Side-chain substitutions in a minibinder against a YciI family protein

The target is a YciI family protein from Bacteroidota, possibly a single domain of it: MNEFVLIFRSNGDPHANPSSEQIQERMKWMNTVTAQNKLADSGKRLFGSHATLVESGKKVTAVDDLTTHSYVNGYIVVKTATIEEAIELAKTNPILEMGGSIEVRAVIPPVR

The starting minibinder has this sequence: SSEQESLILSVLEDLFPNNEEAREIIKKLFQGDLSEEEREALIERLMEIVGEYAEQSAESPEELAYDLVFGMALIWWFLPAPQ

Predicted starting complex, target first:
């Protein structure tokens, strides 16, 4: 089994609350992944607002620009045999039907 | 919202049957009007309940892992955010 980070991005108003139906679909997805023993780390839910970018030269910029309406709102870590399996899990996530996206990245394991 | 609260309580009952303390904590978190300290204490207690239940009731390593991981996912992803 290998670990893959799923980074969730949403669009729209970061202050809007999801509907009960959306929460139910997200919870069902999480339960399914966990019941299959594929959730390695439940991750963190992140505020979609008040992001700050620190760049080379120690430049600090507030990333509170809602014109793009796209923001990171959390991550989890899944465990699957391959990245293709992790991508297939991500394809079933209900955030995609809301216009969101999921970035899938392999975790570099420690080497001896 | 009361629909979100009812959903979480239903899932909690499936995961931790007959745990009145956990149910009361969920209700308090959805009521709001908590200080940061009060909320942190309730969340910490709920995490302890998840751990205690999983260790006392799980009949396999797989069940133990499920109870702990999904219990933490409920806490981190589906409870009300701080006010």
């Amino acid at each position: 089994m290998n670990e893959f980070v799923l980074i969730f991005r949403s669009n729209g108003d970061p202050h809007a609350n999801p509907s009960s139906e959306q929460i139910q679909e997200r919870m069902k997805w999480m339960n399914t992944v966990t019941a299959q023993n594929k959730l390695a780390d439940s991750g963190k839910r992140l505020f979609g607002s008040h992001a700050t970018l620190v760049e080379s030269g120690k430049k600090v910029t507030a990333v509170d620009d809602l014109t793009t309406h796209s923001y990171v709102n959390g991550y989890i870590v899944v465990k699957t045999a391959t990245i293709e399996e992790a991508i297939e899990l991500a394809k079933t996530n209900p955030i995609l039907e809301m216009g969101g996206s999921i970035e899938v990245r392999a975790v570099i394991p420690p080497v001896r | 919202s009361s629909e979100q609260e009812s959903l979480i309580l239903s899932v909690l009952e499936d995961l931790f049957p007959n745990n009145e303390e956990a149910r009361e904590i969920i209700k308090k978190l959805f009521q709001g009007d908590l200080s940061e300290e009060e909320r942190e204490a309730l969340i910490e207690r709920l995490m302890e309940i998840v751990g205690e239940y999983a260790e006392q009731s799980a009949e396999s390593p797989e069940e133990l892992a499920y109870d702990l991981v999904f219990g933490m996912a409920l806490i981190w992803w589906f409870l009300p955010a701080p006010q």

However plausible they look, the structures and binding effects described here are computed predictions, not measurements.

The first mutant, W76->N, is predicted to improve binding greatly over the starting design. In helix 4 of the binder, the tryptophan rests against target K44. Asparagine gives up that contact and hydrogen-bonds to target S42 and the backbone of G43. This loop of the target seems better served by a compact polar partner than by a bulky ring. The mutant becomes the running best, and N76 is carried forward.

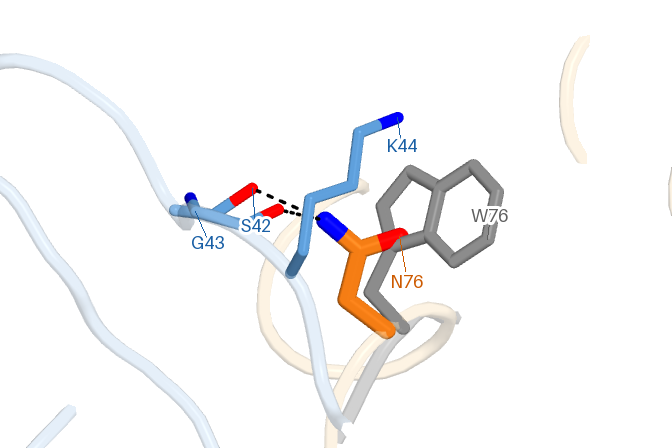
W76->N beside target S42, G43 and K44, with the old side chain in gray, the new one in orange and target residues in blue. Throughout, dashed lines are the polar contacts of just the one model drawn; only those that persist from model to model count as bonds in the text.

With F70->M, also in helix 4, the modelled interface deteriorates relative to the running best. Phenylalanine and methionine both lie against M30, N31 and T34 on a target helix, so the contacts alone do not explain the loss. A flat, rigid ring may cover this surface better than a flexible chain does. The binder keeps F70.

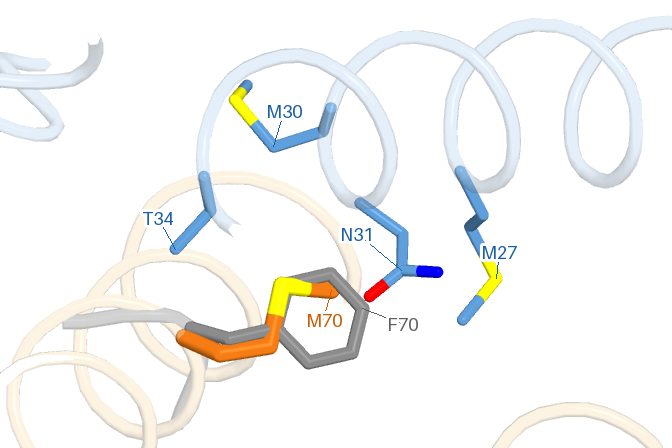
F70->M with target M27, M30, N31 and T34.

M72->S leaves predicted binding about the same. The methionine, in helix 4, only grazes target S42, whereas serine forms a hydrogen bond with it. A new hydrogen bond need not bring a net gain, perhaps because both partners must give up bonds to water to make it. The substitution is not kept.

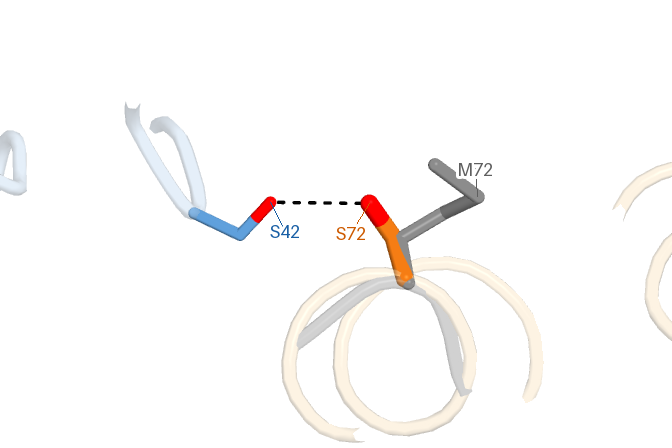
M72->S next to target S42.

The mutant Y66->Q is inferior by the score. From helix 4, the tyrosine hydrogen-bonds to target N31 and lies against T34 and A35. Glutamine loses these partners and instead touches and hydrogen-bonds to target N37, while binder V69 trades its contact with target T34 for one with D41. The new polar contact apparently cannot replace the tyrosine's hold on the target helix, and Y66 stays.

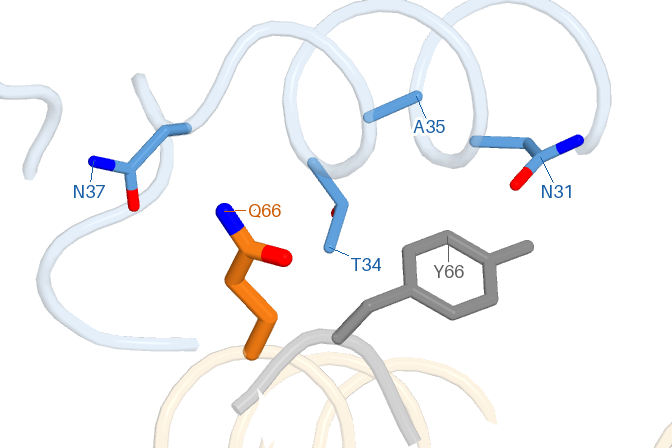
Y66->Q with target N31, T34, A35 and N37.

F78->N is predicted to impair binding severely. This phenylalanine, at the end of helix 4, nestles among target R26, M27 and M30. Asparagine still touches M27, and both it and the backbone of binder W77 gain hydrogen bonds to target R26. However, its contact with M30 is gone, and binder I8 parts from target M27. The likely lesson is that hydrogen bonds are a poor exchange for nonpolar cover on a methionine-rich surface. F78 is retained.

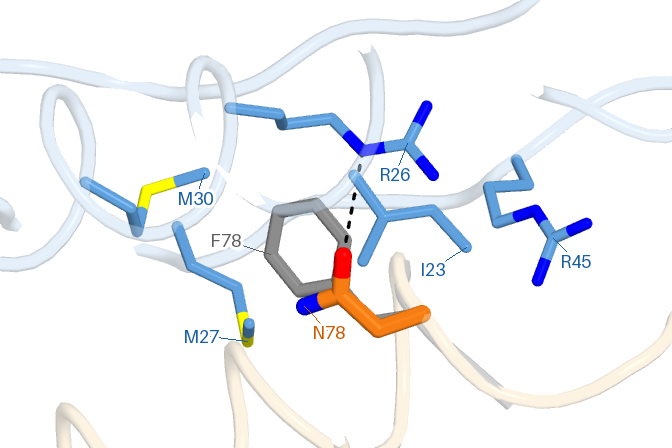
F78->N among target I23, R26, M27, M30 and R45.

In helix 1, L7->T makes the modelled interface deteriorate. Leucine spans target I23, Q24 and M27. The shorter threonine reaches only M27 of these, although it adds a hydrogen bond to target S20. Here too, the lost nonpolar contact probably outweighs the polar gain, and the leucine remains.

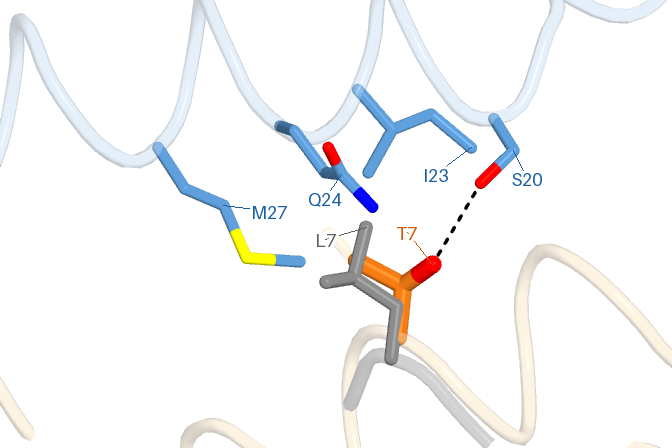
L7->T with target S20, I23, Q24 and M27.

V69->L gives a mutant that is superior by the score. Valine, in helix 4, touches target T34 and L39, while leucine touches only L39. Binder E3 also stops resting against target S20, though their hydrogen bond persists. These losses do not account for a gain. Leucine may meet L39 at a better angle, and it generally suits a helix better than valine, which branches at the beta carbon, close to the backbone. The running best now carries W76->N + V69->L.

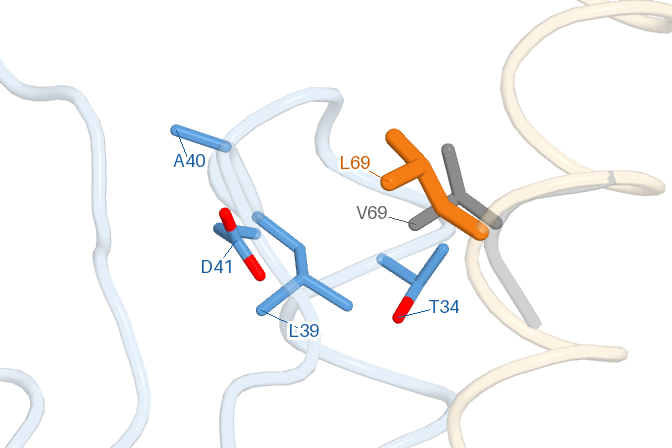
V69->L near target T34, L39, A40 and D41.

Against this new running best, F78->Y makes little difference to predicted binding. Tyrosine keeps the contacts with target R26 and M27, reaches I23 in place of M30, and hydrogen-bonds to the backbone of R26. Elsewhere, binder W77 loses touch with target M30, and at target S20 a contact from binder Q4 appears as the hydrogen bond from binder E3 disappears. A polar group seems acceptable here as long as the aromatic ring remains. The running best keeps phenylalanine.

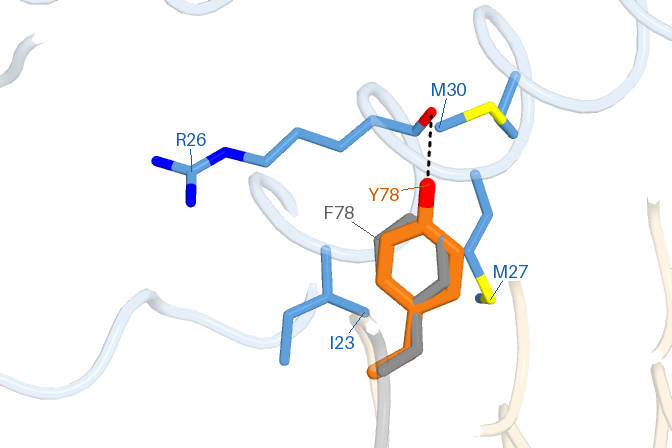
F78->Y among target I23, R26, M27 and M30.

V11->I is predicted to impair binding. Either side chain reaches from helix 1 to target M27, and no change in contacts explains the result. One possibility is that valine already fills the available space, leaving little room for another carbon. The substitution is dropped.

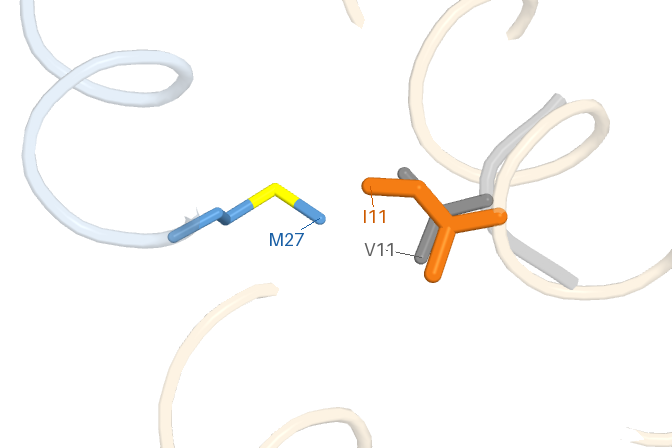
V11->I beside target M27.

The modelled interface is about as good with A81->P as without it. This position lies in the binder's tail after helix 4, where alanine and proline alike only brush target R45. Proline restricts the backbone, but that appears to matter little at so peripheral a site. The running best is unchanged.

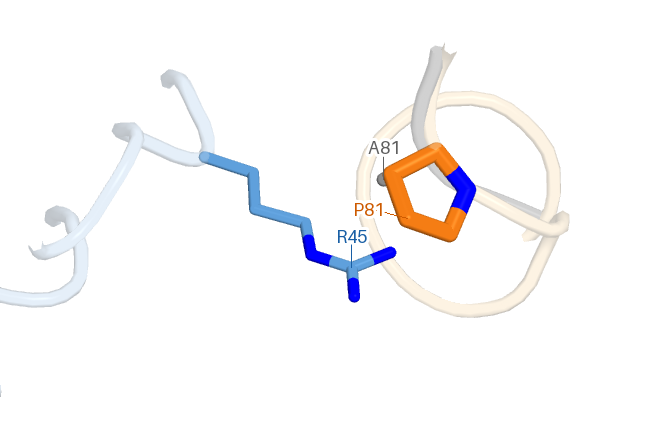
A81->P near target R45.

Y66->L is far inferior by the score. In the running best, the tyrosine lies along target N31, T34 and A35 and hydrogen-bonds to N31. Leucine retains T34 and picks up target N37, but loses N31 and A35. Hydrophobic character alone seems insufficient, since leucine offers neither the ring's reach nor a hydrogen-bonding tip. Tyrosine stays in place.

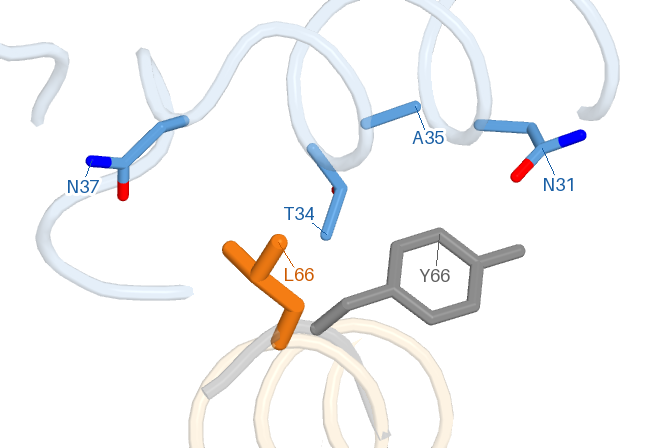
Y66->L with target N31, T34, A35 and N37.

With L79->A, just past helix 4, the modelled interface deteriorates. This residue hydrogen-bonds to target R45 through its own backbone, and alanine preserves that bond. The changes occur elsewhere: binder V11 loses target M27, and binder N76 shifts its hydrogen bond from the side chain of target S42 to that residue's backbone. The leucine, which is kept, may therefore help hold other parts of the binder in position.

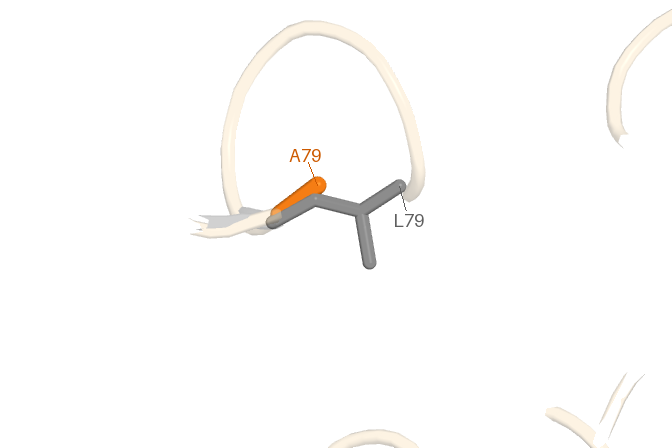
L79->A, with no target residue close enough to be drawn.

M72->T scores about level with the running best and is not adopted. Threonine sits more closely against target S42 than methionine does. The backbone of binder L69 gains a hydrogen bond to S42, while binder N76 loses its own. Taken with the serine mutant, this suggests that binder position 72 is tolerant and that target S42 can be satisfied in more than one way.

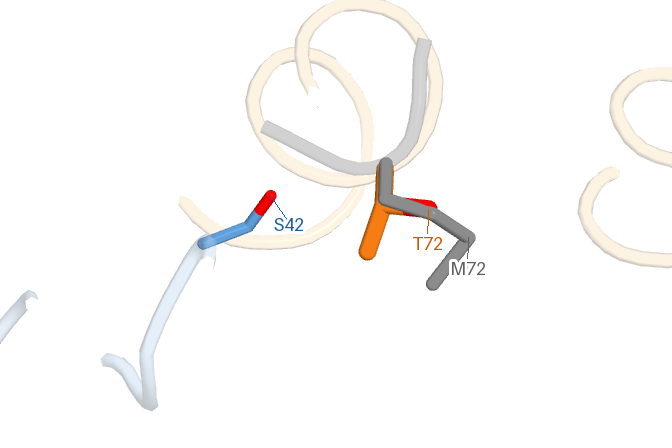
M72->T next to target S42.

A73->L is predicted to impair binding. Alanine, in helix 4, touches target M30, and leucine extends to L39 and S42 as well. Binder F78 gains contact with target I23, and the hydrogen bond to target S42 again passes from binder N76 to the backbone of binder L69. That exchange comes without a net penalty in M72->T, so crowding by the larger side chain is the likelier cause. Touching more of the target does not guarantee a better fit, and A73 is retained.

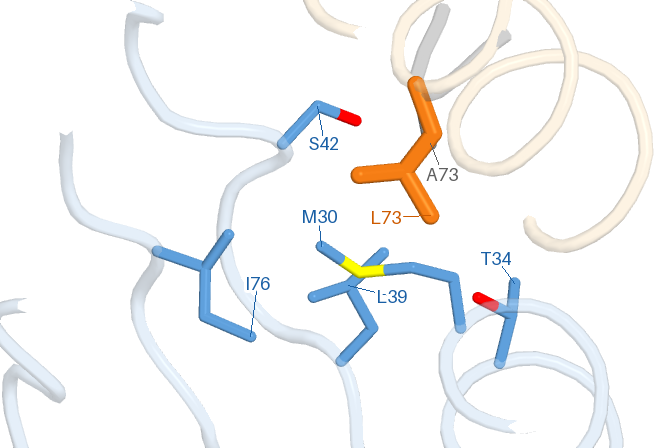
A73->L among target M30, T34, L39, S42 and I76.

The modelled interface deteriorates sharply with L69->I. Isoleucine keeps the contact with target L39 and restores the one with T34 that valine makes, so the contacts offer no clear reason for so large a loss. Both beta-branched residues touch T34, and both fare worse than leucine. Bulk close to the binder's backbone may thus sit awkwardly against the target helix. L69 remains in the running best.

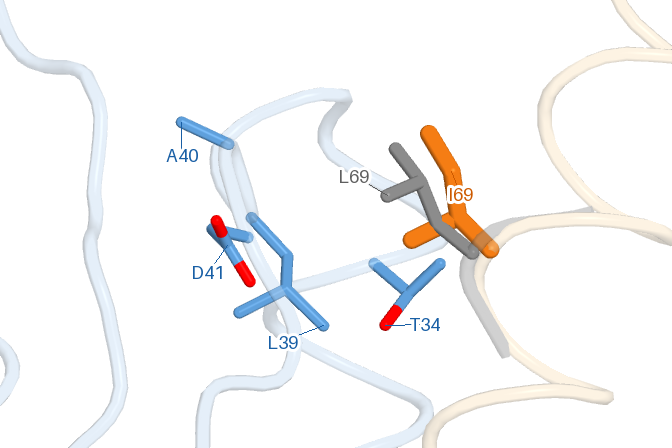
L69->I near target T34, L39, A40 and D41.

A73->S has no appreciable effect on predicted binding. Serine touches target M30 just as alanine does, and binder Q4 gains a contact with target S20. Set beside the leucine mutant, this suggests that small size matters more than strict hydrophobicity at binder position 73. The alanine is left in place.

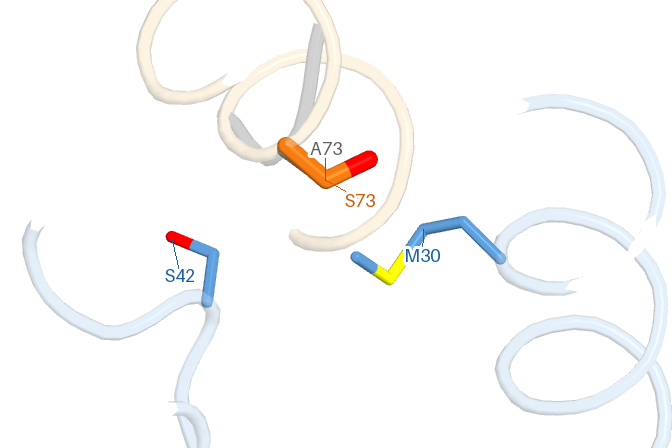
A73->S with target M30 and S42.

By the score, D33->E is about equal to the running best. The position lies in a binder loop, and neither aspartate nor glutamate makes lasting contact with the target. A neutral result is unsurprising for a substitution that preserves charge outside the interface, and it is not carried forward.

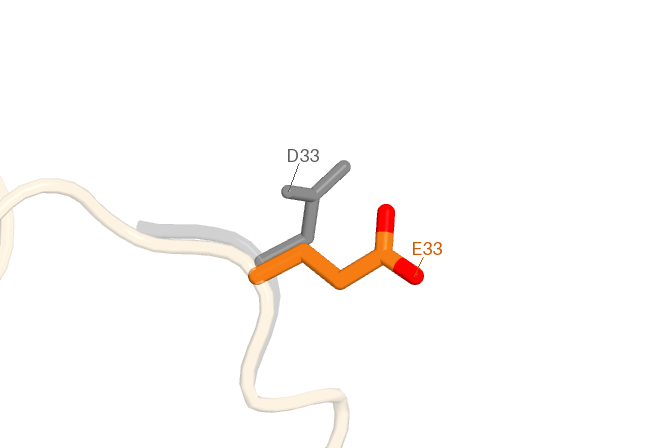
D33->E, with no target residue near enough to be shown.

Y66->V is predicted to impair binding greatly. Like leucine, valine touches target T34 and N37 while losing A35 and all interaction with N31. Binder F70 also loses its contact with target M30. Glutamine, leucine and valine all give up N31 and A35 and all fall short, which suggests that the site needs the tyrosine's ring, its hydroxyl or both. Y66 is kept.

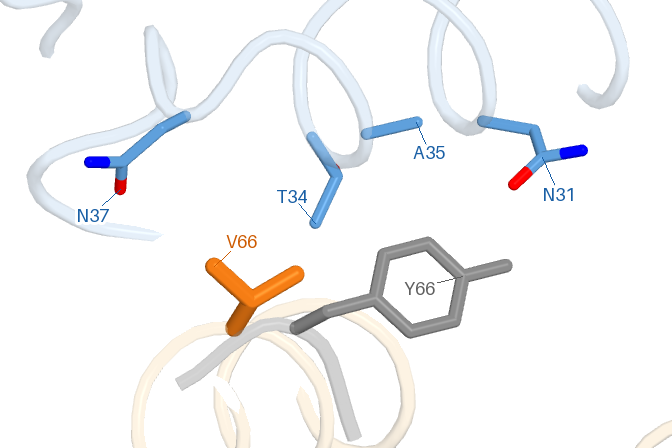
Y66->V with target N31, T34, A35 and N37.

F78->A is inferior by the score and is set aside. Alanine keeps target M27 but cannot reach R26 or M30. Binder I8 and V11 both lose target M27 as binder F70 gains it, and binder Q4 replaces E3 at target S20, touching it and making a backbone hydrogen bond. The ring therefore appears to help seat helix 1 as well as cover the target. Asparagine may cost more than alanine because it also brings a polar amide into this nonpolar patch.

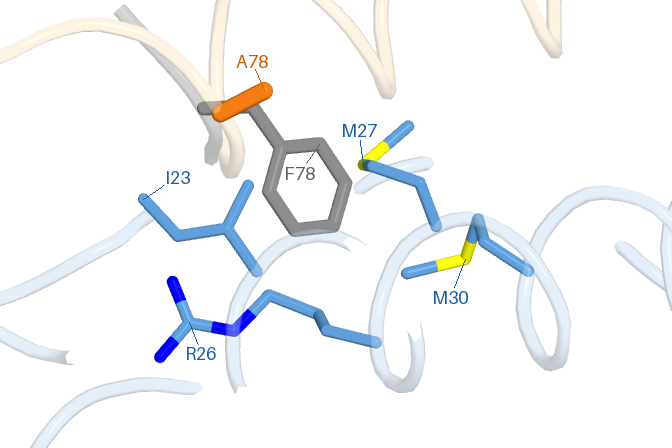
F78->A among target I23, R26, M27 and M30.

The best design overall carries W76->N + V69->L. It is predicted to bind far better than the starting design, and its interface is modelled with confidence. Its sequence is: SSEQESLILSVLEDLFPNNEEAREIIKKLFQGDLSEEEREALIERLMEIVGEYAEQSAESPEELAYDLLFGMALINWFLPAPQ

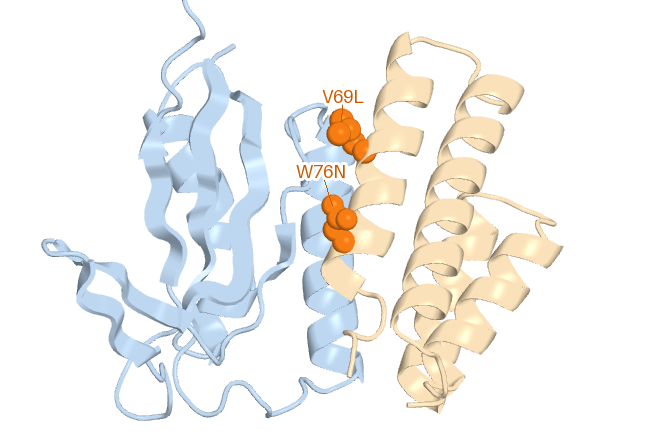
The whole final complex, with the target in pale blue, the binder in pale orange and the side chains from W76->N + V69->L as orange spheres.

The predictions favor a binder that covers the target helix from I23 to A35 with well-fitted, largely nonpolar side chains. In helix 1, binder L7, I8 and V11 gather around target M27, with leucine preferred over threonine at position 7 and valine over isoleucine at 11. In helix 4, the favored residues are tyrosine at 66, hydrogen-bonded to target N31, phenylalanine at 70, and either phenylalanine or tyrosine at 78. Between these rings, binder position 69 does best with leucine against target L39, and position 73 with something small, such as alanine or serine.

At the target loop containing S42 and G43, the predictions strongly favor a compact, hydrogen-bonding asparagine over tryptophan at binder position 76. Binder W77 lies against target F8, M30, K44, R45 and G74 to I76 and looks like a central anchor, although no mutant tests it. Binder L79 is worth keeping even though its direct contact runs through the backbone, while positions 33, 72 and 81 tolerate the substitutions tried.

The changes to avoid in the binder, according to these predictions, are removing the rings at 66, 70 or 78, placing a beta-branched residue at 69, adding bulk at 11 or 73, and trading nonpolar cover around target M27 for a new hydrogen bond.